# Changing an antibody Fv against a plasmid stabilization protein

A tyrosine projects from a helix of the target, a plasmid stabilization protein from Pseudomonadota, and both chains of the starting antibody Fv rest against it. The site runs along this helix and onto nearby loops.

Target sequence: MTRARFTREARAEFLAQTAYYETLRKGLGARFRAEIEQAAQLAATFPLHGRPGPASTRSRLVADFPFKLVYAQADFGILIHAVAGDHQLPEYWLGRVRRNGT

Starting Fv: VH: QVQLVQSGAEVKKPGASVKVSCKASGYTSTFDPTNWMRQAPGQGLEWMGWIFLLDGDATYADKFQGRVTFTLDTSISTAYMELSRLRSDDTAVYYCARPDPGSAFTGLGKWGQGTLVTVSS VL: DVVMTQSPLSLPVTLGQPASISCRSSQSLPKYFGVSFLHWYLQKPGQSPQLLIYLVEFRAWGVPDRFSGSGSGTDFTLKISRVEAEDVGVYYCMQFLGGRPTFGQGTKLEIK

Here is the predicted structure of the unmutated complex.
Amino acid sequence: MTRARFTREARAEFLAQTAYYETLRKGLGARFRAEIEQAAQLAATFPLHGRPGPASTRSRLVADFPFKLVYAQADFGILIHAVAGDHQLPEYWLGRVRRNGT
Amino acid sequence: QVQLVQSGAEVKKPGASVKVSCKASGYTSTFDPTNWMRQAPGQGLEWMGWIFLLDGDATYADKFQGRVTFTLDTSISTAYMELSRLRSDDTAVYYCARPDPGSAFTGLGKWGQGTLVTVSS
Amino acid sequence: DVVMTQSPLSLPVTLGQPASISCRSSQSLPKYFGVSFLHWYLQKPGQSPQLLIYLVEFRAWGVPDRFSGSGSGTDFTLKISRVEAEDVGVYYCMQFLGGRPTFGQGTKLEIK
């Protein structure tokens, strides 16, 4: 049993980025959403394939878009703490990991 | 991370054109547009439009349609805004702005330093 | 286009005291996927605008927690719990409905 869940902050990032891309070009938000969902599914299926990071997190790149999912393992599968730019430093999201699931 | 550096101040006469450059350094994304704004002396911010980096598709605010053109030179990571048939009320500081790659959903996370364009007879 | 109206337009504040800035849109700002595209910018004297609050309530990186945003529909508020000297400048709200940003007129915050 493996599921991907998004924290409040990660969900906000996901939805905001999807909506932003859709305002720029019809269908771009839908493409982004599909790639996020695929990355989340792969991370839930193969959680140890992600690049290790601080606070027992891992990250997985989102195909075709300059983003990564920052996640940690949980009882239900994985908890995604951030939908972060792939060049973002850990300081951006590290506090979230402590608040939402140490 | 992303830094936007604009070209220097310009002094123009009415009827002329001006072309302002906006060079991006550091990380950039082809999925994010470059936005252009202006600010007349003592006034607020006014959006002029944007250009989509991937294919050069541009959207212009209605007020500027027909007088402004956005272009790109992706080989040097530079966007351009050209405003033609200048009038004295086009005197303003012109800004470019791009999303911050890590929080692109804001649309205007990173701003250039501004370019003063003065139109005087 | 959506018109954004700020109040007050001039805001003199004593150091250490709270400040509140209102932003009202000419039409309800709908939620796209549960979020409203309403942002706050600070333009310090002689500088470019900088992002302060995004999506109504989230602080941009490096913004102190004395800044907070709230609101929905047509009414949005930026609050500063304790004004500091570095907070001087012009505050703008901005909406992004349909990919076409519009800004409020600005609120000039000054230390009295």
């Amino acid at each position: 049993m493996t599921r991907a869940r998004f924290t409040r902050e990660a969900r906000a990032e996901f939805l905001a980025q999807t909506a932003y891309y859709e305002t720029l070009r019809k269908g771009l938000g839908a493409r982004f959403r599909a790639e996020i969902e695929q990355a989340a599914q792969l991370a839930a299926t193969f959680p140890l394939h992600g690049r290790p990071g601080p606070a027992s997190t891992r990250s997985r790149l989102v195909a075709d878009f300059p983003f990564k999912l920052v996640y940690a393992q949980a009882d239900f599968g994985i908890l995604i703490h951030a939908v972060a730019g792939d060049h973002q430093l850990p300081e951006y999201w590290l506090g979230r990991v402590r608040r939402n699931g140490t | 991370q992303v830094q936007l550096v604009q070209s220097g101040a310009e002094v123009k006469k009415p009827g002329a054109s001006v072309k302002v450059s906006c060079k991006a350094s550091g990380y950039t994304s082809t999925f994010d547009p470059t936005n252009w704004m202006r600010q007349a002396p003592g006034q607020g911010l006014e959006w002029m439009g944007w250009i989509f980096l991937l294919d050069g598709d541009a959207t212009y605010a209605d007020k500027f349609q027909g007088r402004v053109t956005f272009t790109l030179d992706t080989s040097i990571s530079t966007a351009y805004m050209e405003l033609s048939r200048l009038r004295s009320d086009d005197t303003a500081v012109y800004y470019c702005a791009r999303p911050d790659p890590g929080s692109a959903f804001t649309g205007l996370g990173k701003w250039g330093q501004g370019t003063l364009v003065t139109v005087s007879s | 286009d959506v018109v954004m109206t700020q109040s007050p337009l001039s805001l003199p504040v004593t150091l250490g005291q709270p400040a509140s800035i209102s932003c009202r849109s000419s039409q309800s700002l709908p939620k796209y996927f549960g979020v409203s595209f309403l942002h706050w910018y600070l333009q310090k004297p002689g500088q470019s605008p900088q992002l302060l609050i995004y999506l109504v309530e989230f602080r941009a990186w490096g913004v102190p927690d004395r800044f907070s945003g709230s609101g929905s529909g047509t009414d949005f508020t930026l609050k500063i719990s304790r004004v500091e000297a570095e907070d001087v400048g012009v505050y703008y709200c901005m909406q992004f409905l349909g990919g076409r940003p519009t800004f409020g007129q600005g609120t000039k915050l000054e230390i009295k």

All structures and binding outcomes here are computed, not measured. Numbering is sequential along each chain, which makes the tyrosine target Y20. Each mutant is built on and compared with the baseline, the best design so far.

## Mutant 1

Heavy-chain T30K replaces a CDR-H1 threonine that has no lasting target contact. The variant is a better predicted binder than the baseline and is kept. The lysine finds no stable partner either, so contacts do not explain the gain.

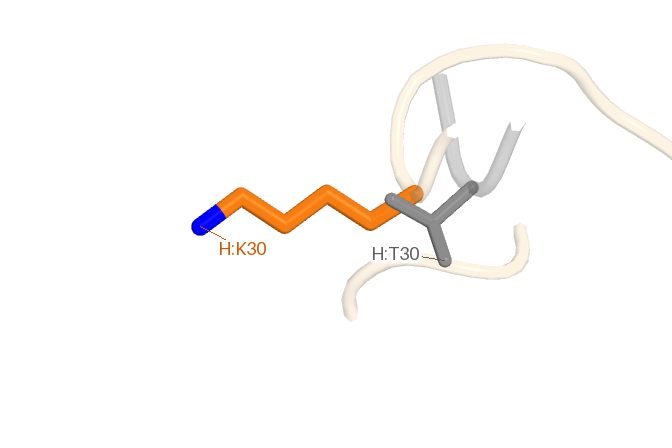
Heavy-chain T30K, old side chain gray and new orange, with no target residue (otherwise blue) near enough to draw. Each close-up shows one of several predicted models, with close polar atoms joined by dashes; the description keeps to bonds found in a majority of the models.

## Mutant 2

Heavy-chain F52D/P101V changes a CDR-H2 ring lying on target R25 and L28, and a CDR-H3 proline grazing target F67, G85 and Q88. The modelled complex seems more loosely bound, and the baseline stays. No reliable pose emerges, so blaming the lost ring is only a guess.

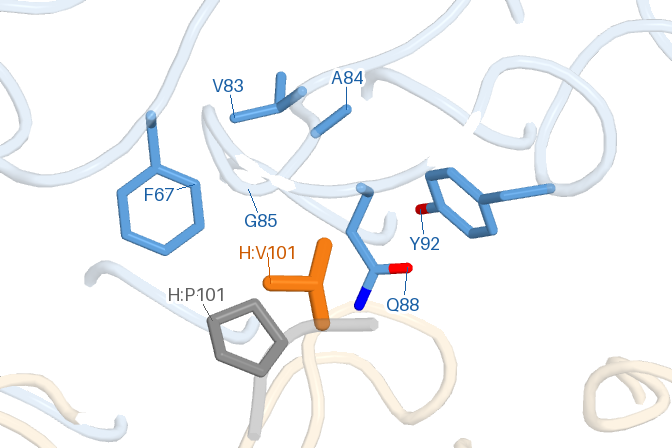
Heavy-chain P101V with target F67, G85 and Q88.

## Mutant 3

Heavy-chain G102Q/T106A accompanies light-chain L55D/F96I. The glycine backbone hydrogen-bonds to target Q88, the leucine touches target A16, and the other two meet target Y20.

The set weakens predicted affinity and is dropped. Glutamine and alanine retain their partners, but aspartate leaves target A16 and isoleucine only brushes target T23. Lost hydrophobic packing may be the cost.

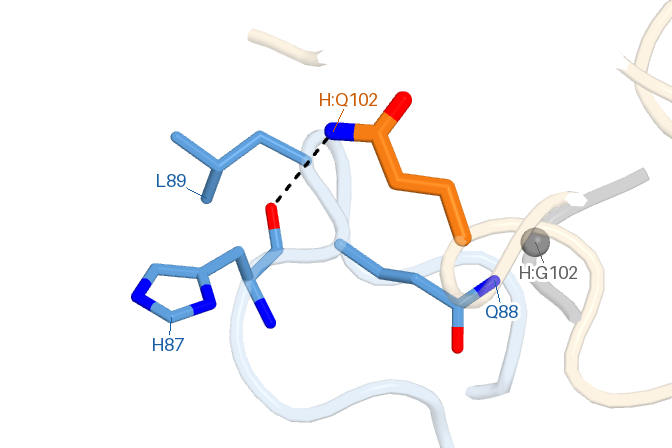
Heavy-chain G102Q with target H87, Q88 and L89.

## Mutant 4

Heavy-chain S29M/P33Y/G102N and light-chain F96M replace residues contacting target P66, L24, Q88 and Y20, respectively. Predicted affinity: down, baseline unchanged. Three larger side chains could crowd the interface, but there is no dependable pose to check.

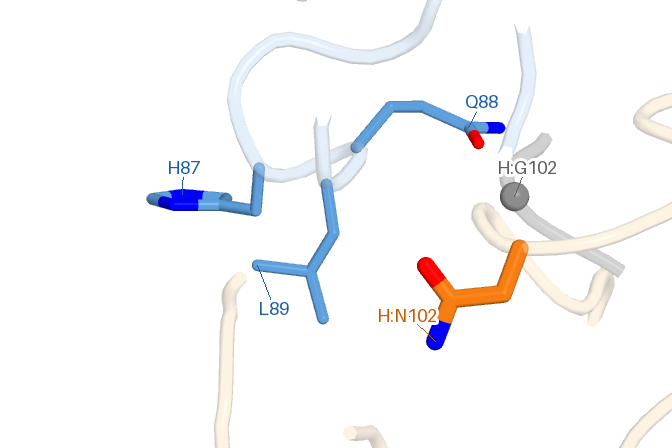
Heavy-chain G102N with target H87, Q88 and L89.

## Mutant 5

Heavy-chain F105Y joins light-chain Y32A. The phenylalanine lies on target A16 and Q17, its backbone bonding to the latter, while the light-chain tyrosine covers target A19.

The variant is predicted to bind about as well as the baseline and is not kept. The new tyrosine reaches target Y20 but loses the backbone bond, and alanine hardly meets target A19. Gains and losses may cancel.

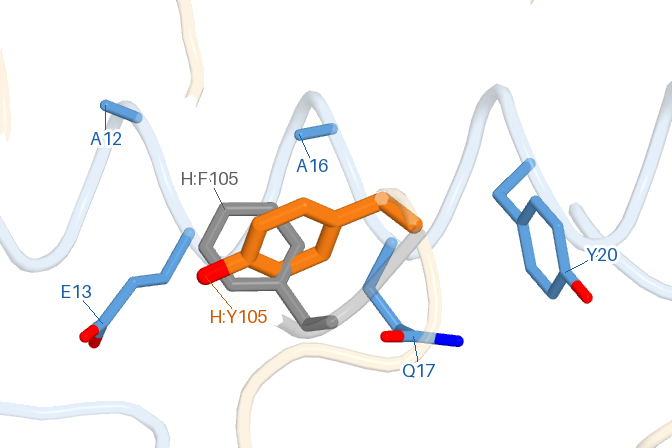
Heavy-chain F105Y with target A16, Q17 and Y20.

## Mutant 6

Heavy-chain F31Y/P33V comes with light-chain E57S/G98N. In CDR-H1, the phenylalanine sits against target Y21, L28 and F65, and the proline against target L24. Neither light-chain residue has a stable contact.

The modelled complex seems more tightly bound, and all four changes carry forward. Tyrosine preserves the ring packing and adds hydrogen bonds to target R31 and D64, while heavy-chain K30 now forms a salt bridge with that aspartate. Valine stays on target L24, and the light-chain pair remains unengaged. The polar network is a plausible cause, though no change is isolated.

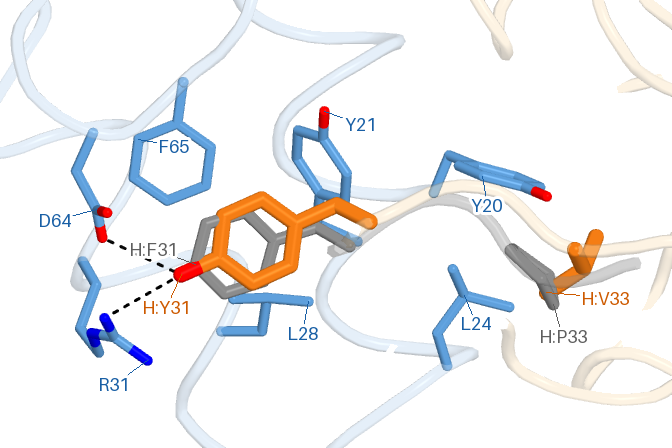
Heavy-chain F31Y/P33V with target Y21, L24, R31 and D64.

## Mutant 7

Heavy-chain P101Q/S103Y/A104V accompanies light-chain F96R. The proline skims target G85 and Q88, the serine hydrogen-bonds to target Q88, the alanine grazes target Q17 and Y20, and the phenylalanine rests on target Y20.

The set leaves predicted affinity about as is, so the baseline stands. Valine gains packing on target E13, Q17 and F67, and arginine bonds to target T23. Losing the serine's bond and light-chain packing on target A16 may offset this.

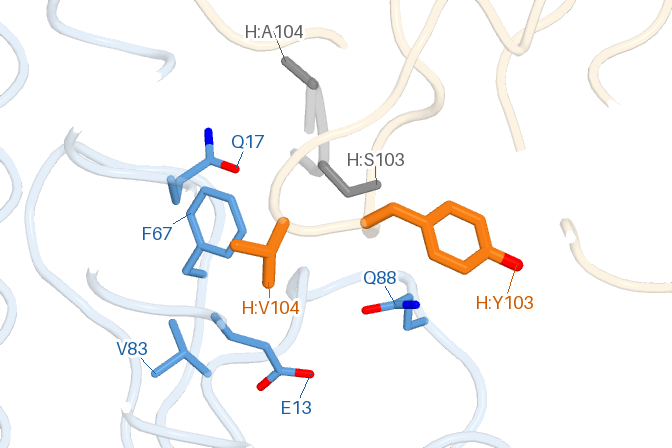
Heavy-chain S103Y/A104V with target E13, Q17, F67 and Q88, the old binder overlaid on the new pose.

## Mutant 8

Heavy-chain P101A/A104G/T106P joins light-chain F33L. The CDR-H3 proline skims target G85 and Q88, the alanine grazes target Q17 and Y20, and the threonine now lacks a partner. The CDR-L1 phenylalanine touches target L15.

Predicted affinity: up, giving a new baseline. Heavy-chain A101 settles on target P66 and F67 and bonds backbone to backbone with target G85. The new proline meets target Y20, leucine touches target R11 and L15, and glycine is unengaged. Unlike proline, alanine has a backbone NH to donate, which may contribute to the gain.

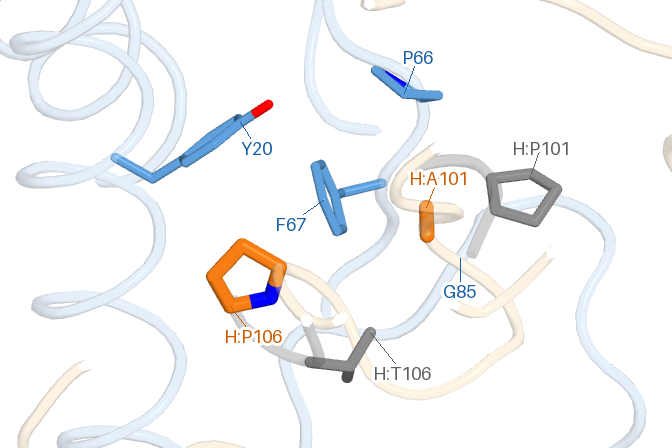
Heavy-chain P101A/T106P with target Y20, P66, F67 and G85.

## Mutant 9

Light-chain L33R replaces the leucine on target R11 and L15. The variant is a worse predicted binder than the baseline and is dropped. Arginine still touches target L15 but lies near the target's own R33, suggesting charge repulsion.

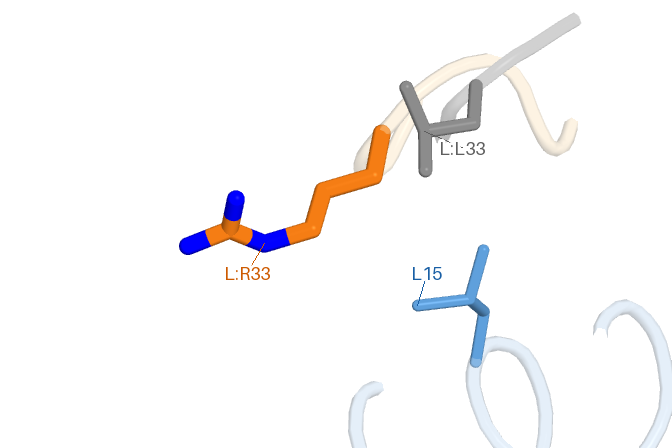
Light-chain L33R with target L15, the old binder overlaid on the new pose.

## Mutant 10

The changes are heavy-chain Y31F/F52L/F105V/G107A. Heavy-chain Y31 bonds to target R31 and D64, heavy-chain F52 covers target L24 and R25, and heavy-chain F105 nests among target Q17, Y20, Y21 and F67. The glycine has no stable partner.

The modelled complex seems far more loosely bound, and the set is discarded. The hydroxyl's bonds and the heavy-chain K30 salt bridge disappear, while leucine and valine scarcely reach the target. These losses probably add up.

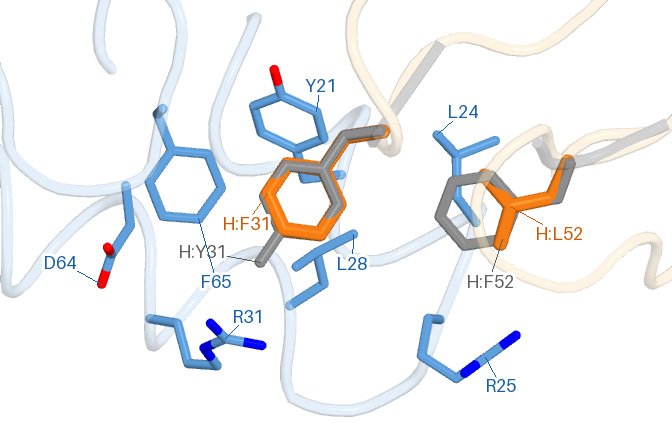
Heavy-chain Y31F/F52L with target L24, R25, R31 and D64.

## Mutant 11

Heavy-chain Y27S/S29D changes two CDR-H1 residues on target P66. The tyrosine also touches target H87 and hydrogen-bonds to target D86.

The pair sharply weakens predicted affinity and is dropped. The new serine retains only target H87, and aspartate stays on target P66. Lost ring packing may matter, as may negative charge near the loop bearing target D64.

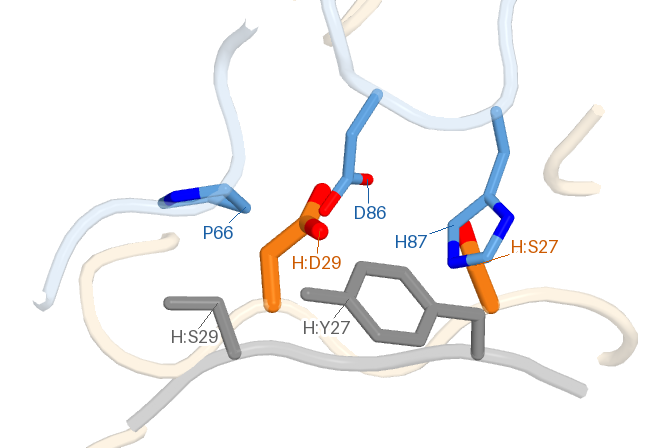
Heavy-chain Y27S/S29D with target P66, D86 and H87.

## Mutant 12

Heavy-chain Y31F/F52E changes the tyrosine bonded to target R31 and D64 and the ring on target L24 and R25. Predicted affinity: far down, baseline unchanged. No trustworthy pose results, though the missing hydroxyl and a charge in place of a hydrophobic ring are both plausible causes.

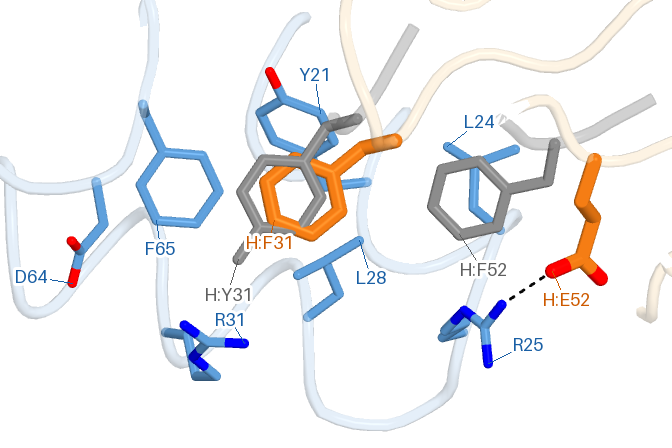
Heavy-chain Y31F/F52E with target L24, R25, R31 and D64.

## Mutant 13

Heavy-chain A101D accompanies light-chain F58R. The alanine contacts target P66, F67 and G85, and the CDR-L2 phenylalanine grazes target A12.

The variant is a worse predicted binder, so the baseline holds. Aspartate gives up the packing and backbone bond, merely brushing target H87 and Q88, while arginine skims target A12 and E13. A carboxylate likely suits alanine's nonpolar niche poorly.

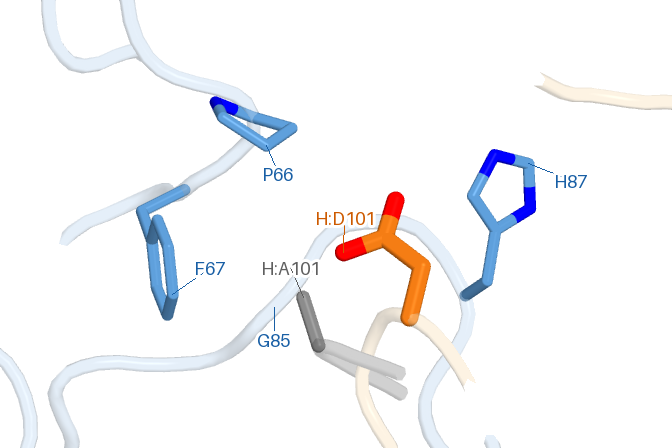
Heavy-chain A101D with target P66, F67, G85 and H87.

## Mutant 14

Heavy-chain Y27L joins light-chain F37W. The tyrosine contacts target P66, D86 and H87, and the CDR-L1 phenylalanine covers target A16, A19 and Y20.

The modelled complex seems much more loosely bound, and neither change is kept. Leucine holds only target H87, tryptophan trades target A16 for T23, and heavy-chain G102 loses its bond to target Q88. Either reduced loop contact or extra bulk on the helix could be responsible.

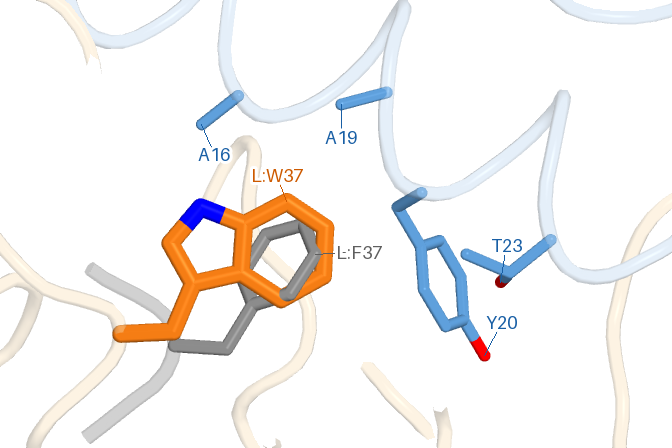
Light-chain F37W with target A16, A19, Y20 and T23.

## Mutant 15

Heavy-chain G102S comes with light-chain K31G. The glycine backbone bonds to target Q88, and the lysine has no lasting contact.

The pair improves predicted affinity and enters the baseline. Serine keeps the bond and adds packing on target Q88. The new glycine is unengaged, but light-chain Y32 gains target E22 and light-chain L33 gains target T18 and A19. A resettled CDR-L1 and the serine may together outweigh heavy-chain Y27 leaving target D86 and H87.

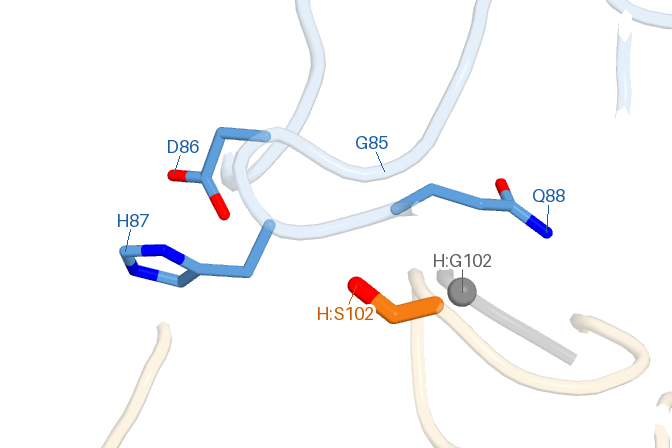
Heavy-chain G102S with target G85, D86, H87 and Q88.

## Mutant 16

Heavy-chain F52Y/S103G/P106L accompanies light-chain L33V. The phenylalanine lies on target R25 and L28, the serine grazes target Q88, the proline meets target Y20, and the light-chain leucine spans target L15, T18 and A19.

Predicted affinity: far down, baseline unchanged. The new leucine adds helix contacts, but tyrosine loses target L28, glycine is unengaged and valine hardly reaches target L15. Heavy-chain A101 also leaves target P66 and F67, suggesting a disturbed CDR-H3 fit.

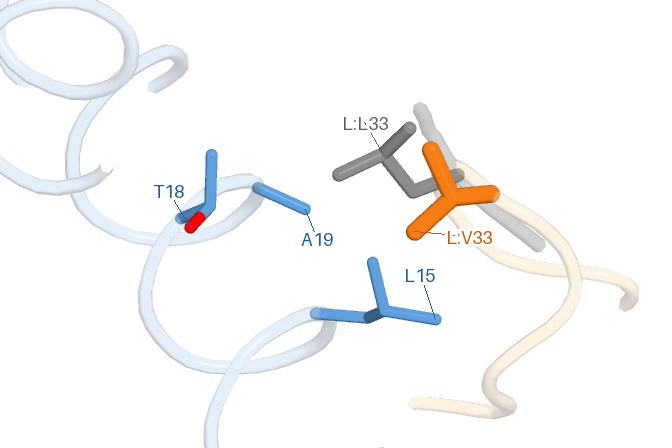
Light-chain L33V with target L15, T18 and A19.

## Mutant 17

Heavy-chain Y31M/A101Y/P106Y joins light-chain W61F. The old tyrosine bonds to target R31, the alanine contacts target P66, F67 and G85, the proline meets target Y20, and the tryptophan covers target E91 and Y92.

The set weakens predicted affinity and is dropped. New hydrogen bonds form to target E13, Y21 and Q88, but those to target R31 and G85 vanish. The changed residues also give up target Y20, F67 and Y92, apparently a poor exchange.

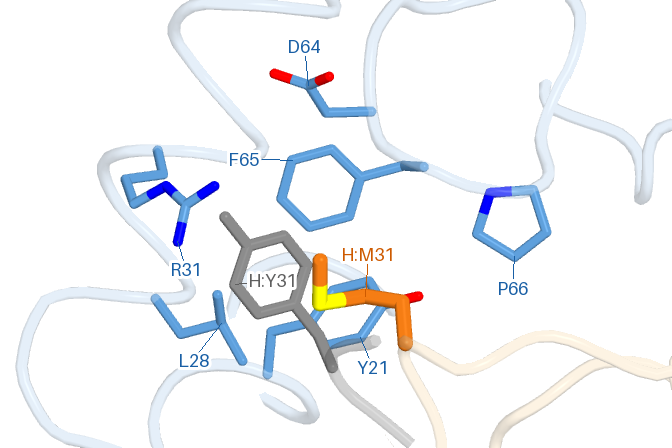
Heavy-chain Y31M with target Y21, L28, R31 and F65.

## Mutant 18

Light-chain F96L replaces the CDR-L3 ring on target Y20. The modelled complex seems about as tightly bound, and the baseline stays. Leucine makes the same contact, so aromaticity appears unnecessary here.

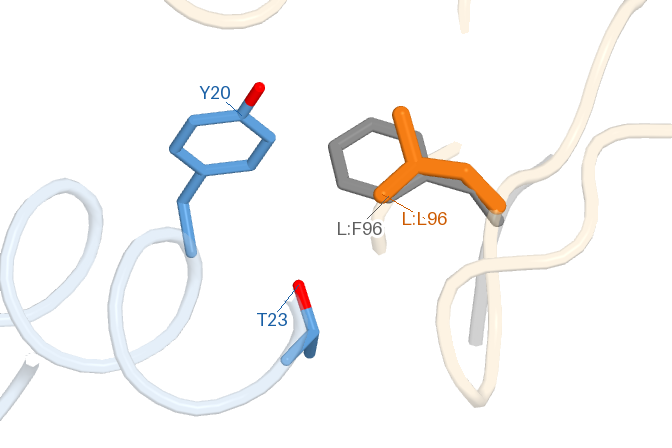
Light-chain F96L with target Y20 and T23.

## The resulting design

Mutant 15 is the best overall, with a confidently modelled interface and far better predicted binding than the start. It carries heavy-chain T30K/F31Y/P33V/P101A/G102S/A104G/T106P and light-chain K31G/F33L/E57S/G98N.

Final Fv: VH: QVQLVQSGAEVKKPGASVKVSCKASGYTSKYDVTNWMRQAPGQGLEWMGWIFLLDGDATYADKFQGRVTFTLDTSISTAYMELSRLRSDDTAVYYCARPDASSGFPGLGKWGQGTLVTVSS VL: DVVMTQSPLSLPVTLGQPASISCRSSQSLPGYLGVSFLHWYLQKPGQSPQLLIYLVSFRAWGVPDRFSGSGSGTDFTLKISRVEAEDVGVYYCMQFLNGRPTFGQGTKLEIK

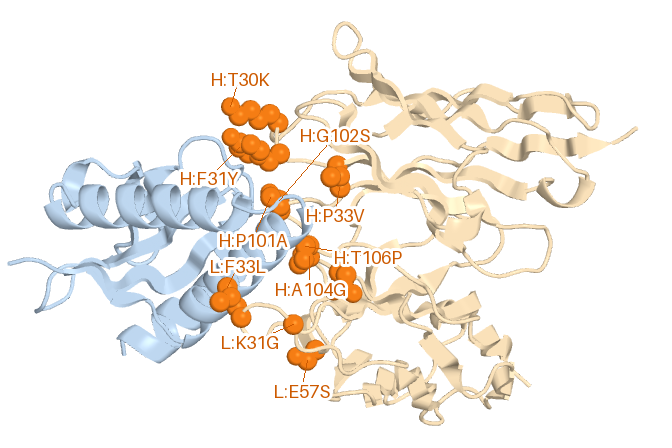
The final complex, target pale blue and binder pale orange, with side chains that differ from the start as orange spheres.

## What the target wants

Most changes come in groups, so individual preferences are inferred. On the heavy chain, the predictions favor tyrosine at 31, whose ring packs while its hydroxyl bonds to target R31. They favor phenylalanines at 52 and 105, against target R25 and L28 and around target Y20, respectively. Small residues suit heavy-chain 101 and 102, whose backbones bond to target G85 and Q88. Heavy-chain D55 and D57 form salt bridges with target R25 but are never varied.

On the light chain, the predictions favor hydrophobic cover for the helix, with leucines at 33 and 55, phenylalanine at 37, and either at 96. They disfavor arginine at light-chain 33, acids at heavy-chain 52 or 101, and sets that replace the rings at heavy-chain 27, 31, 52 or 105 with nonaromatic side chains.